The target was an HD domain-containing protein from Bacillales.

Target sequence: MAYPKGKLSEEKVFKDPVHRYVHVRDALIWDLIGTREFQRLRRIKQLGTTYLTFHGAEHSRFNHSLGVYEIVRRIVDDVFKGRPEWDEGERELVLSAALLHDLGHGPFSHSFEKVFHLDHESFTRDIILGQTEVNEVLRRVSDDFPKHVAGSHCQNVSKQAGGQFDLKSN

Starting minibinder sequence: NAEEAMKRVAEIFLKKNGEDFSSFDFSEFSNSLVAFVLFMASAASSSDDFDDMEEYYDLVKEFFEEADN

Here is the predicted structure of the unmutated complex.
């Protein structure tokens, strides 16, 4: 299954003082960036303690998420492309998972989230699977694509380091 | 090969984060560049500095090129 609009006819580029250039080549990724849930990430630094200091070197969760996406896109496009081990059919899943990894970050500091036992991975999953614009865009790939994207976050490094895998047995 | 490159990159990231690499189960990376790159996304997401993220990309590129030779 693939996103109906496929690749963009011309790539879109975000210029970010911290991340330099972020290249968007997939219509799916472009539409996900435009969702209300992803756009909300622009405002998190504006509402937190870093908003009060307002520095040019500081960046929002929006820019951070684009940075993670761009690193993964470079690996896929520059390192994996052409390799027999790489399944190009997984491109949209991998890029979406990277873009949306921090989606569930609230307007509160990381310290506040620990004190109140907030789990942003759970919030990310809720946004991806809930009644959201993100979910609507992802379902254009297929009805089960949101579940695949959410499931990808359950297999990441922080879960491996946190005991999702039995590190002692290996 | 690509499996060896993935293991070498993962070792560096786990060591940088103070994790014990020797007990890490790499079987999930077997024939799965998807699992590897999602591991990389998680590692990059924990960094607040894009220069660190670009270093991760450079390491991946270098080790995959070495695995090809």
């Amino acid at each position: 299954m693939a996103y109906p609009k496929g690749k963009l006819s011309e790539e879109k580029v975000f210029k970010d003082p911290v991340h330099r250039y972020v290249h968007v080549r997939d219509a799916l990724i472009w539409d996900l960036i435009g969702t209300r849930e992803f756009q909300r990430l622009r405002r998190i630094k504006q509402l937190g303690t870093t908003y009060l200091t307002f520095h040019g070197a500081e960046h929002s969760r929006f820019n951070h998420s684009l940075g993670v996406y761009e690193i993964v896109r470079r690996i896929v496009d520059d390192v994996f492309k052409g390799r027999p081990e790489w399944d190009e059919g997984e491109r949209e899943l991998v890029l979406s998972a990277a873009l949306l990894h921090d989606l569930g970050h609230g307007p509160f500091s990381h310290s506040f989230e620990k004190v109140f036992h907030l789990d942003h991975e759970s919030f990310t999953r809720d946004i991806i699977l809930g009644q959201t614009e993100v979910n609507e865009v992802l379902r254009r790939v297929s009805d089960d694509f949101p579940k695949h994207v959410a499931g990808s976050h359950c297999q990441n490094v922080s879960k491996q380091a946190g005991g999702q895998f039995d590190l002692k047995s290996n | 090969n690509a499996e060896e490159a993935m293991k070498r990159v993962a070792e560096i990231f786990l060591k940088k984060n103070g994790e014990d690499f020797s007990s890490f189960d790499f079987s999930e990376f077997s024939n799965s560049l998807v699992a590897f790159v999602l591991f990389m996304a998680s590692a990059a997401s924990s960094s607040d500095d894009f220069d660190d993220m670009e270093e991760y990309y450079d390491l991946v590129k270098e080790f995959f090129e070495e695995a090809d030779n």

Every structure and every effect on binding described here came from computation, not from experiment.

## Step 1: Positions 24 and 41

Introducing valine in place of Phe24 and isoleucine in place of Ala41 left the binder's predicted affinity about the same. Ile41 reached beyond target Ala98 to Val72 and Ala97, but position 24 lost target Gln160, and the binder shifted, drawing its Val37 and Met40 off target Ile75. Gains and losses may have cancelled. The starting design remained the parent, the best design so far.

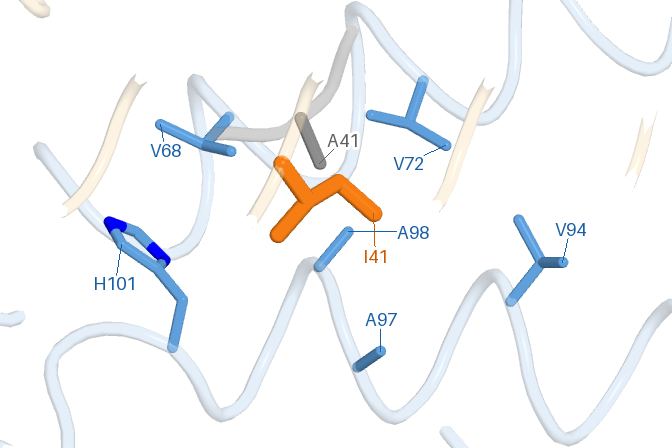
Isoleucine (orange) in place of Ala41 (gray), with target residues including Val72, Ala97 and Ala98 in blue. In every panel, a dashed line is a polar contact in that particular model; the text counts only contacts that most of the models share.

## Step 2: Positions 38 and 41

Methionine in place of Leu38, with isoleucine in place of Ala41, was neutral for predicted binding. Met38 kept target Ser152 and added Leu93, Val94, Ala97 and Phe165, while Ile41 again spread around target Ala98. However, the binder shifted and its Ser45 lost a backbone hydrogen bond to target His64, perhaps offsetting the extra packing. Neither substitution was kept.

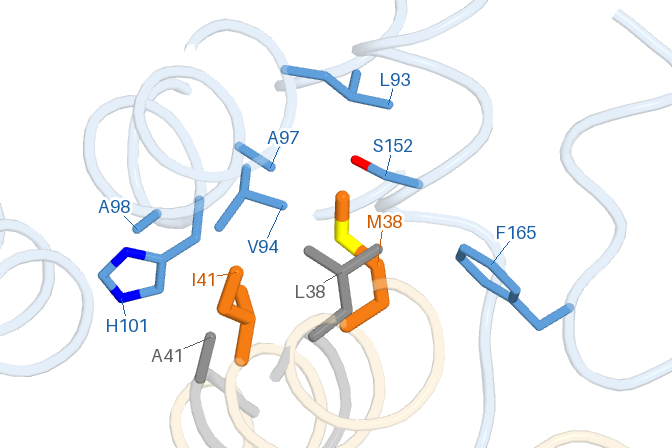
Methionine in place of Leu38 and isoleucine in place of Ala41, near target Val94, Ala97 and Ala98.

## Step 3: Positions 36 and 45

The computed effect of valine in place of Phe36 and alanine in place of Ser45 was unfavorable. The shorter valine no longer reached target Phe80, and alanine lacked the hydroxyl that had hydrogen-bonded to target Asp102. Either loss, or the accompanying shift of the binder, could have been responsible. The parent stayed.

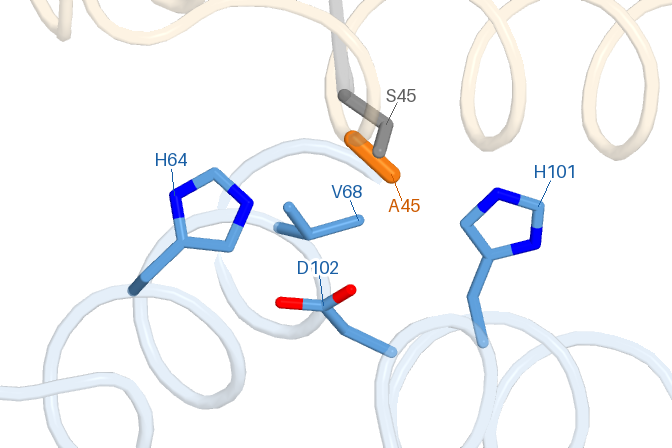
Alanine in place of Ser45, near target His64, His101 and Asp102.

## Step 4: Positions 19 and 64

With isoleucine in place of Glu19 and alanine in place of Phe64, the binder was predicted to grip the target far worse, and both were discarded. No reliable complex emerged, so only the old contacts offered clues. Glu19 had merely grazed target Ala161, whereas Phe64 had rested against target Val79, Phe80 and Arg83, making the missing ring the likelier cause.

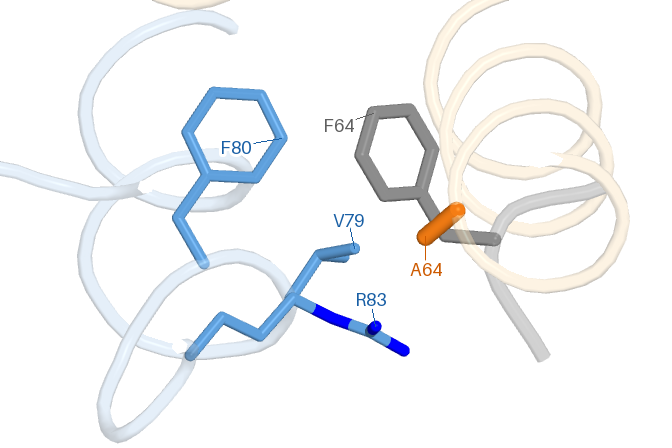
Alanine in place of Phe64, with target Val79, Phe80 and Arg83.

## Step 5: Positions 33 and 68

Modeling suggested that tryptophan in place of Leu33 and histidine in place of Asp68 greatly loosened binding, so the parent stood. The variant could not be placed on the target with confidence. Tryptophan may have been too bulky for leucine's niche among target Phe80, Glu85 and Trp86, and histidine lacked the negative charge behind Asp68's salt bridge to target Arg83.

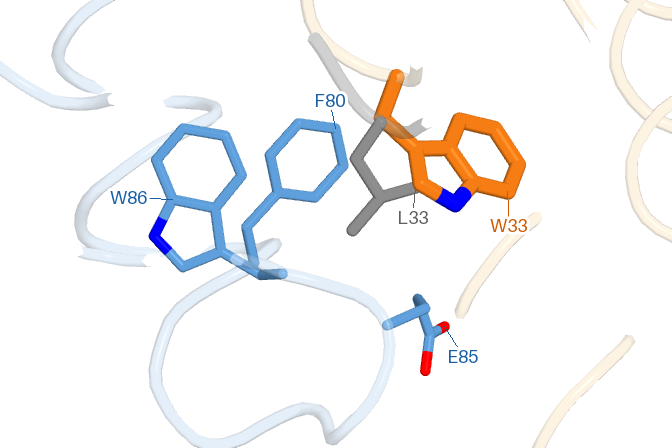
Tryptophan in place of Leu33, with target Phe80, Glu85 and Trp86.

## Step 6: Positions 34 and 46

The net result of lysine in place of both Val34 and Ser46 was improved predicted binding. Val34 had touched target Glu90 and Val94; Lys34 gave up Val94 but formed a salt bridge with Glu90. Position 46 had no lasting target contact before or after, so the charge pairing seemed the likelier explanation, although the binder also shifted. This design became the parent.

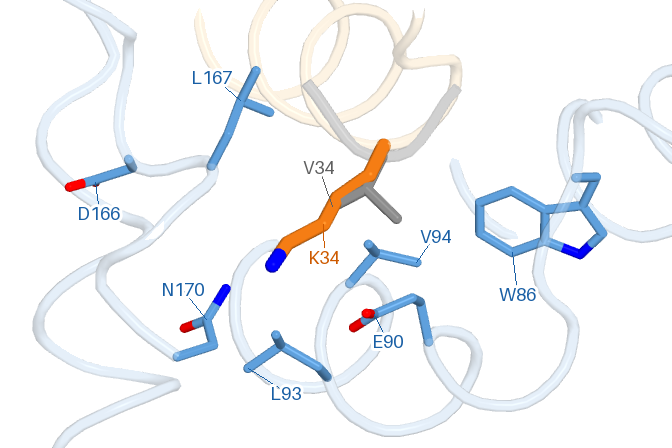
Lysine in place of Val34, near target Trp86, Glu90 and Val94.

## Step 7: Positions 53 and 57

Introducing tyrosine in place of Met53 and histidine in place of Tyr57 decreased predicted affinity. Tyr53 reached target Arg20 but left His64 and Val68. His57 preserved the hydrogen bond to target Asp78 yet lost Ile71 and Ile75. Both substitutions thus surrendered nonpolar packing, a plausible reason for the decline, and neither was kept.

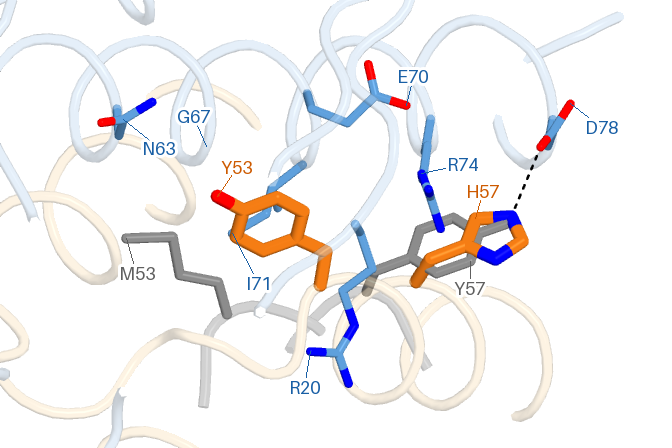
Tyrosine in place of Met53 and histidine in place of Tyr57, near target Arg20, Ile71 and Asp78.

## Step 8: Positions 21 and 44

Isoleucine in place of Phe21, with leucine in place of Ala44, helped predicted binding. Ala44 had touched only target Val68, while the longer leucine spanned Val68 and Ile71, probably a better match for that hydrophobic patch. Binder Ser45 also gained a hydrogen bond to target His101. Position 21 made no consistent target contact, though an indirect contribution remained possible. Both substitutions were carried forward.

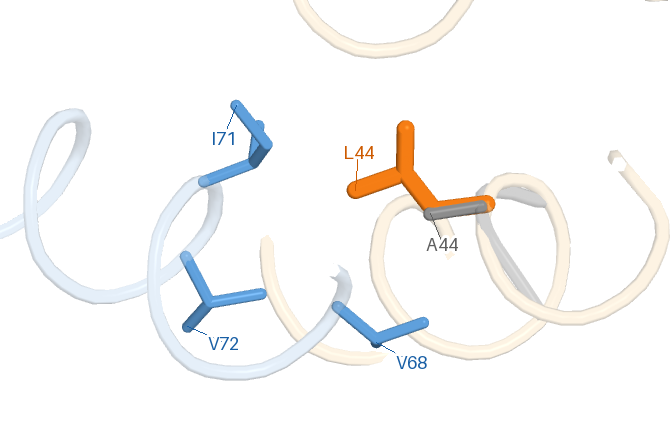
Leucine in place of Ala44, near target Val68, Ile71 and Val72.

## Step 9: Positions 33 and 44

Glutamine in place of Leu33 and methionine in place of Leu44 had an unfavorable effect on computed binding and were dropped. Gln33 lost target Arg83 but hydrogen-bonded to the backbone of Trp86; Met44 kept leucine's partners and added a backbone hydrogen bond to target His64. These contacts did not readily explain the decline, though a polar amide may have been costly beside the target's aromatic rings.

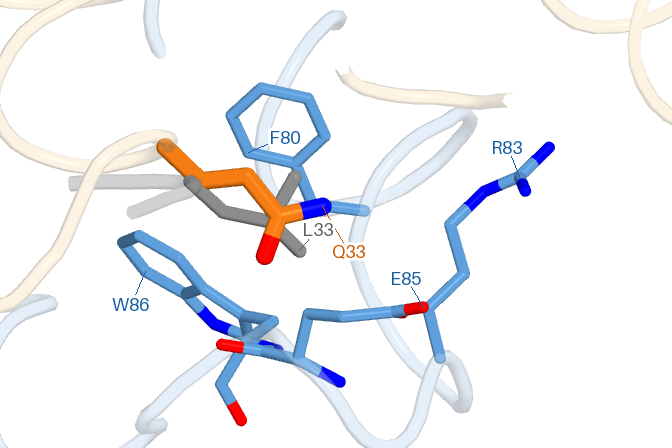
Glutamine in place of Leu33, near target Phe80, Arg83, Glu85 and Trp86.

## Step 10: Positions 37 and 54

With alanine in place of Val37 and glutamine in place of Glu54, the predicted grip was about the same. Alanine still reached target Phe80 and Val94. At position 54, salt bridges to target Arg20 and Arg74 gave way to a hydrogen bond with Arg74, suggesting that the charge was dispensable. The parent was retained.

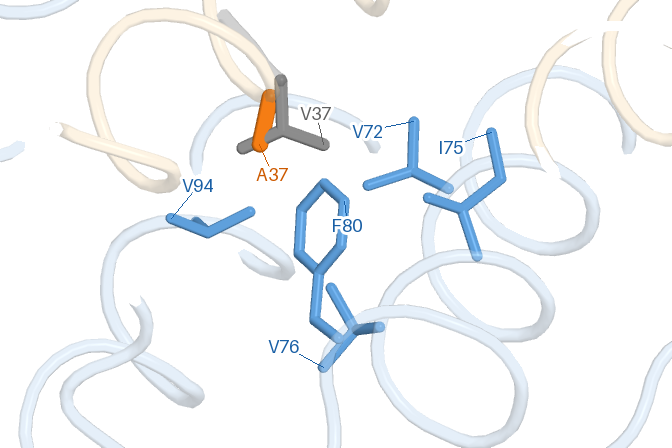
Alanine in place of Val37, near target Val72, Phe80 and Val94.

## Step 11: Positions 53 and 68

The modeled complex suggested that leucine in place of Met53 and serine in place of Asp68 loosened binding relative to the parent. The branched leucine kept target Ile71 but exchanged Val68 for His19 and Gly67. Serine reduced the salt bridge with target Arg83 to a hydrogen bond. Either change might have mattered, and both were set aside.

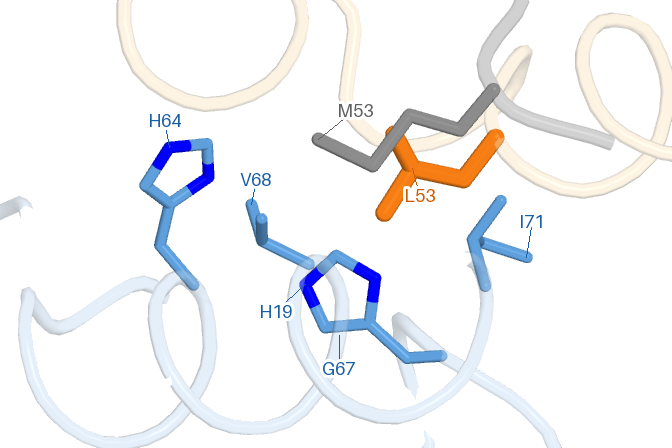
Leucine in place of Met53, near target His19, Gly67, Val68 and Ile71.

## Step 12: Positions 25 and 64

The bottom line on glutamate in place of Asp25 and aspartate in place of Phe64 was far poorer predicted binding. Glu25 only brushed target Val157. Asp64 formed a salt bridge with target Arg83 but lost Phe80, as did binder Phe36. The new charge pair apparently could not replace aromatic packing, echoing step 4. The parent stayed.

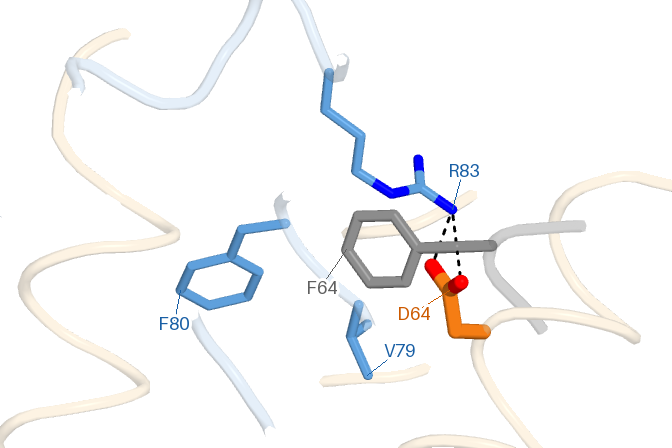
Aspartate in place of Phe64, near target Val79, Phe80 and Arg83.

## Step 13: Positions 19 and 41

Introducing leucine in place of Glu19 and isoleucine in place of Ala41 increased predicted affinity, giving a new parent. Position 19 had no stable target contact, while Ile41 extended from target Ala98 to Ala97 and His101, plausibly filling spare room. Yet isoleucine had brought no net gain in steps 1 and 2, so any benefit seemed to depend on the accompanying substitution or the altered parent.

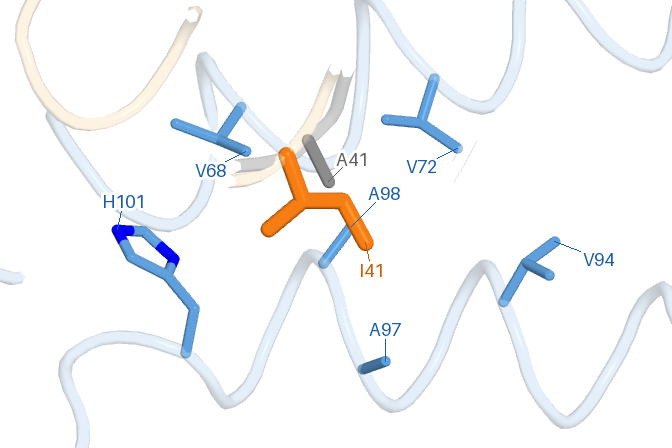
Isoleucine in place of Ala41, near target Ala97, Ala98 and His101.

## Step 14: Positions 28 and 50

Alanine in place of Glu28, with tyrosine in place of Phe50, was neutral for modeled binding. Position 28 gave up only a faint contact with target Leu167. Tyr50 held target Arg20, Gly67 and Ile71 while losing Glu70 and Arg74, so the retained ring contacts apparently sufficed. Neither substitution was adopted.

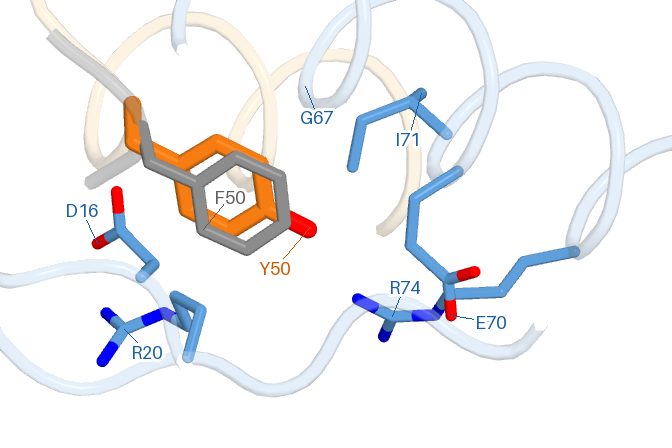
Tyrosine in place of Phe50, near target Arg20, Gly67 and Ile71.

## Step 15: Positions 17 and 50

The computed effect of glutamate in place of Asn17 and tyrosine in place of Phe50 was essentially nil, leaving the parent unchanged. Neither residue at position 17 engaged the target steadily. Tyr50 sat much as in step 14, also touching target His19, which reinforced the inference that either ring was acceptable.

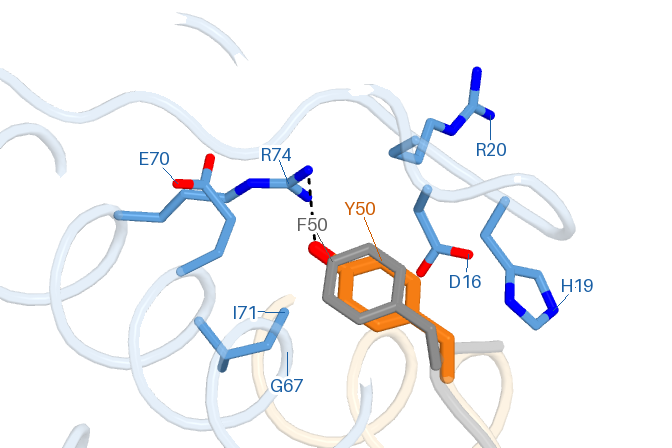
Tyrosine in place of Phe50, near target His19, Arg20 and Ile71.

## Step 16: Positions 35 and 54

With valine in place of Ala35 and tyrosine in place of Glu54, the binder was expected to hold the target about as well as the parent, which was kept. Position 35 remained without a regular target partner. Tyr54 traded salt bridges to target Arg20 and Arg74 for packing against both arginines and Ile71, seemingly an even exchange.

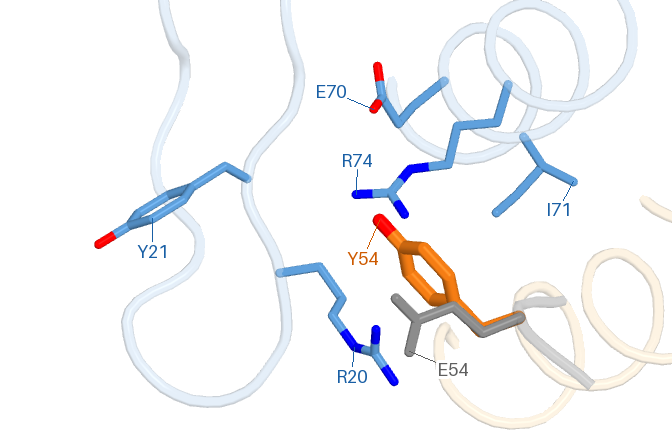
Tyrosine in place of Glu54, near target Arg20, Ile71 and Arg74.

## The final design and its lessons

The best design came from step 13 and was predicted to bind far better than the start. It carried the new residues Leu19, Ile21, Lys34, Ile41, Leu44 and Lys46.

Final sequence: NAEEAMKRVAEIFLKKNGLDISSFDFSEFSNSLKAFVLFMISALSKSDDFDDMEEYYDLVKEFFEEADN

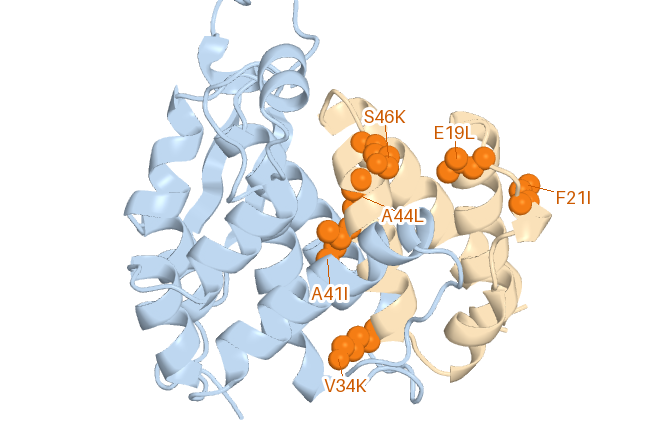
The final complex, with the target pale blue, the binder pale orange and the substituted side chains as orange spheres.

The predictions favored a largely hydrophobic face on the binder's third and fourth helices. Leu33, Phe36, Val37 and Phe64 surrounded target Phe80; Leu44 and Met53 covered target Val68 and Ile71; Tyr57 and Val60 lay on target Ile75; and Ile41 fitted against target Ala97 and Ala98. They also favored designs with complementary charges, Lys34 facing target Glu90 and Asp68 facing target Arg83. Binder position 50 accepted phenylalanine or tyrosine, position 37 tolerated alanine, and position 54 did not appear to need a charge.

Because substitutions came in pairs, individual blame remained an inference. The clearest warnings were against removing the binder's Phe64 ring and against a bulky or polar replacement for Leu33. Designs also fared worse when they replaced Met53 or Asp68, or shortened Phe36, Ser45 or Tyr57. New hydrogen bonds or salt bridges did not rescue predicted binding when the hydrophobic cluster around target Phe80 was disturbed.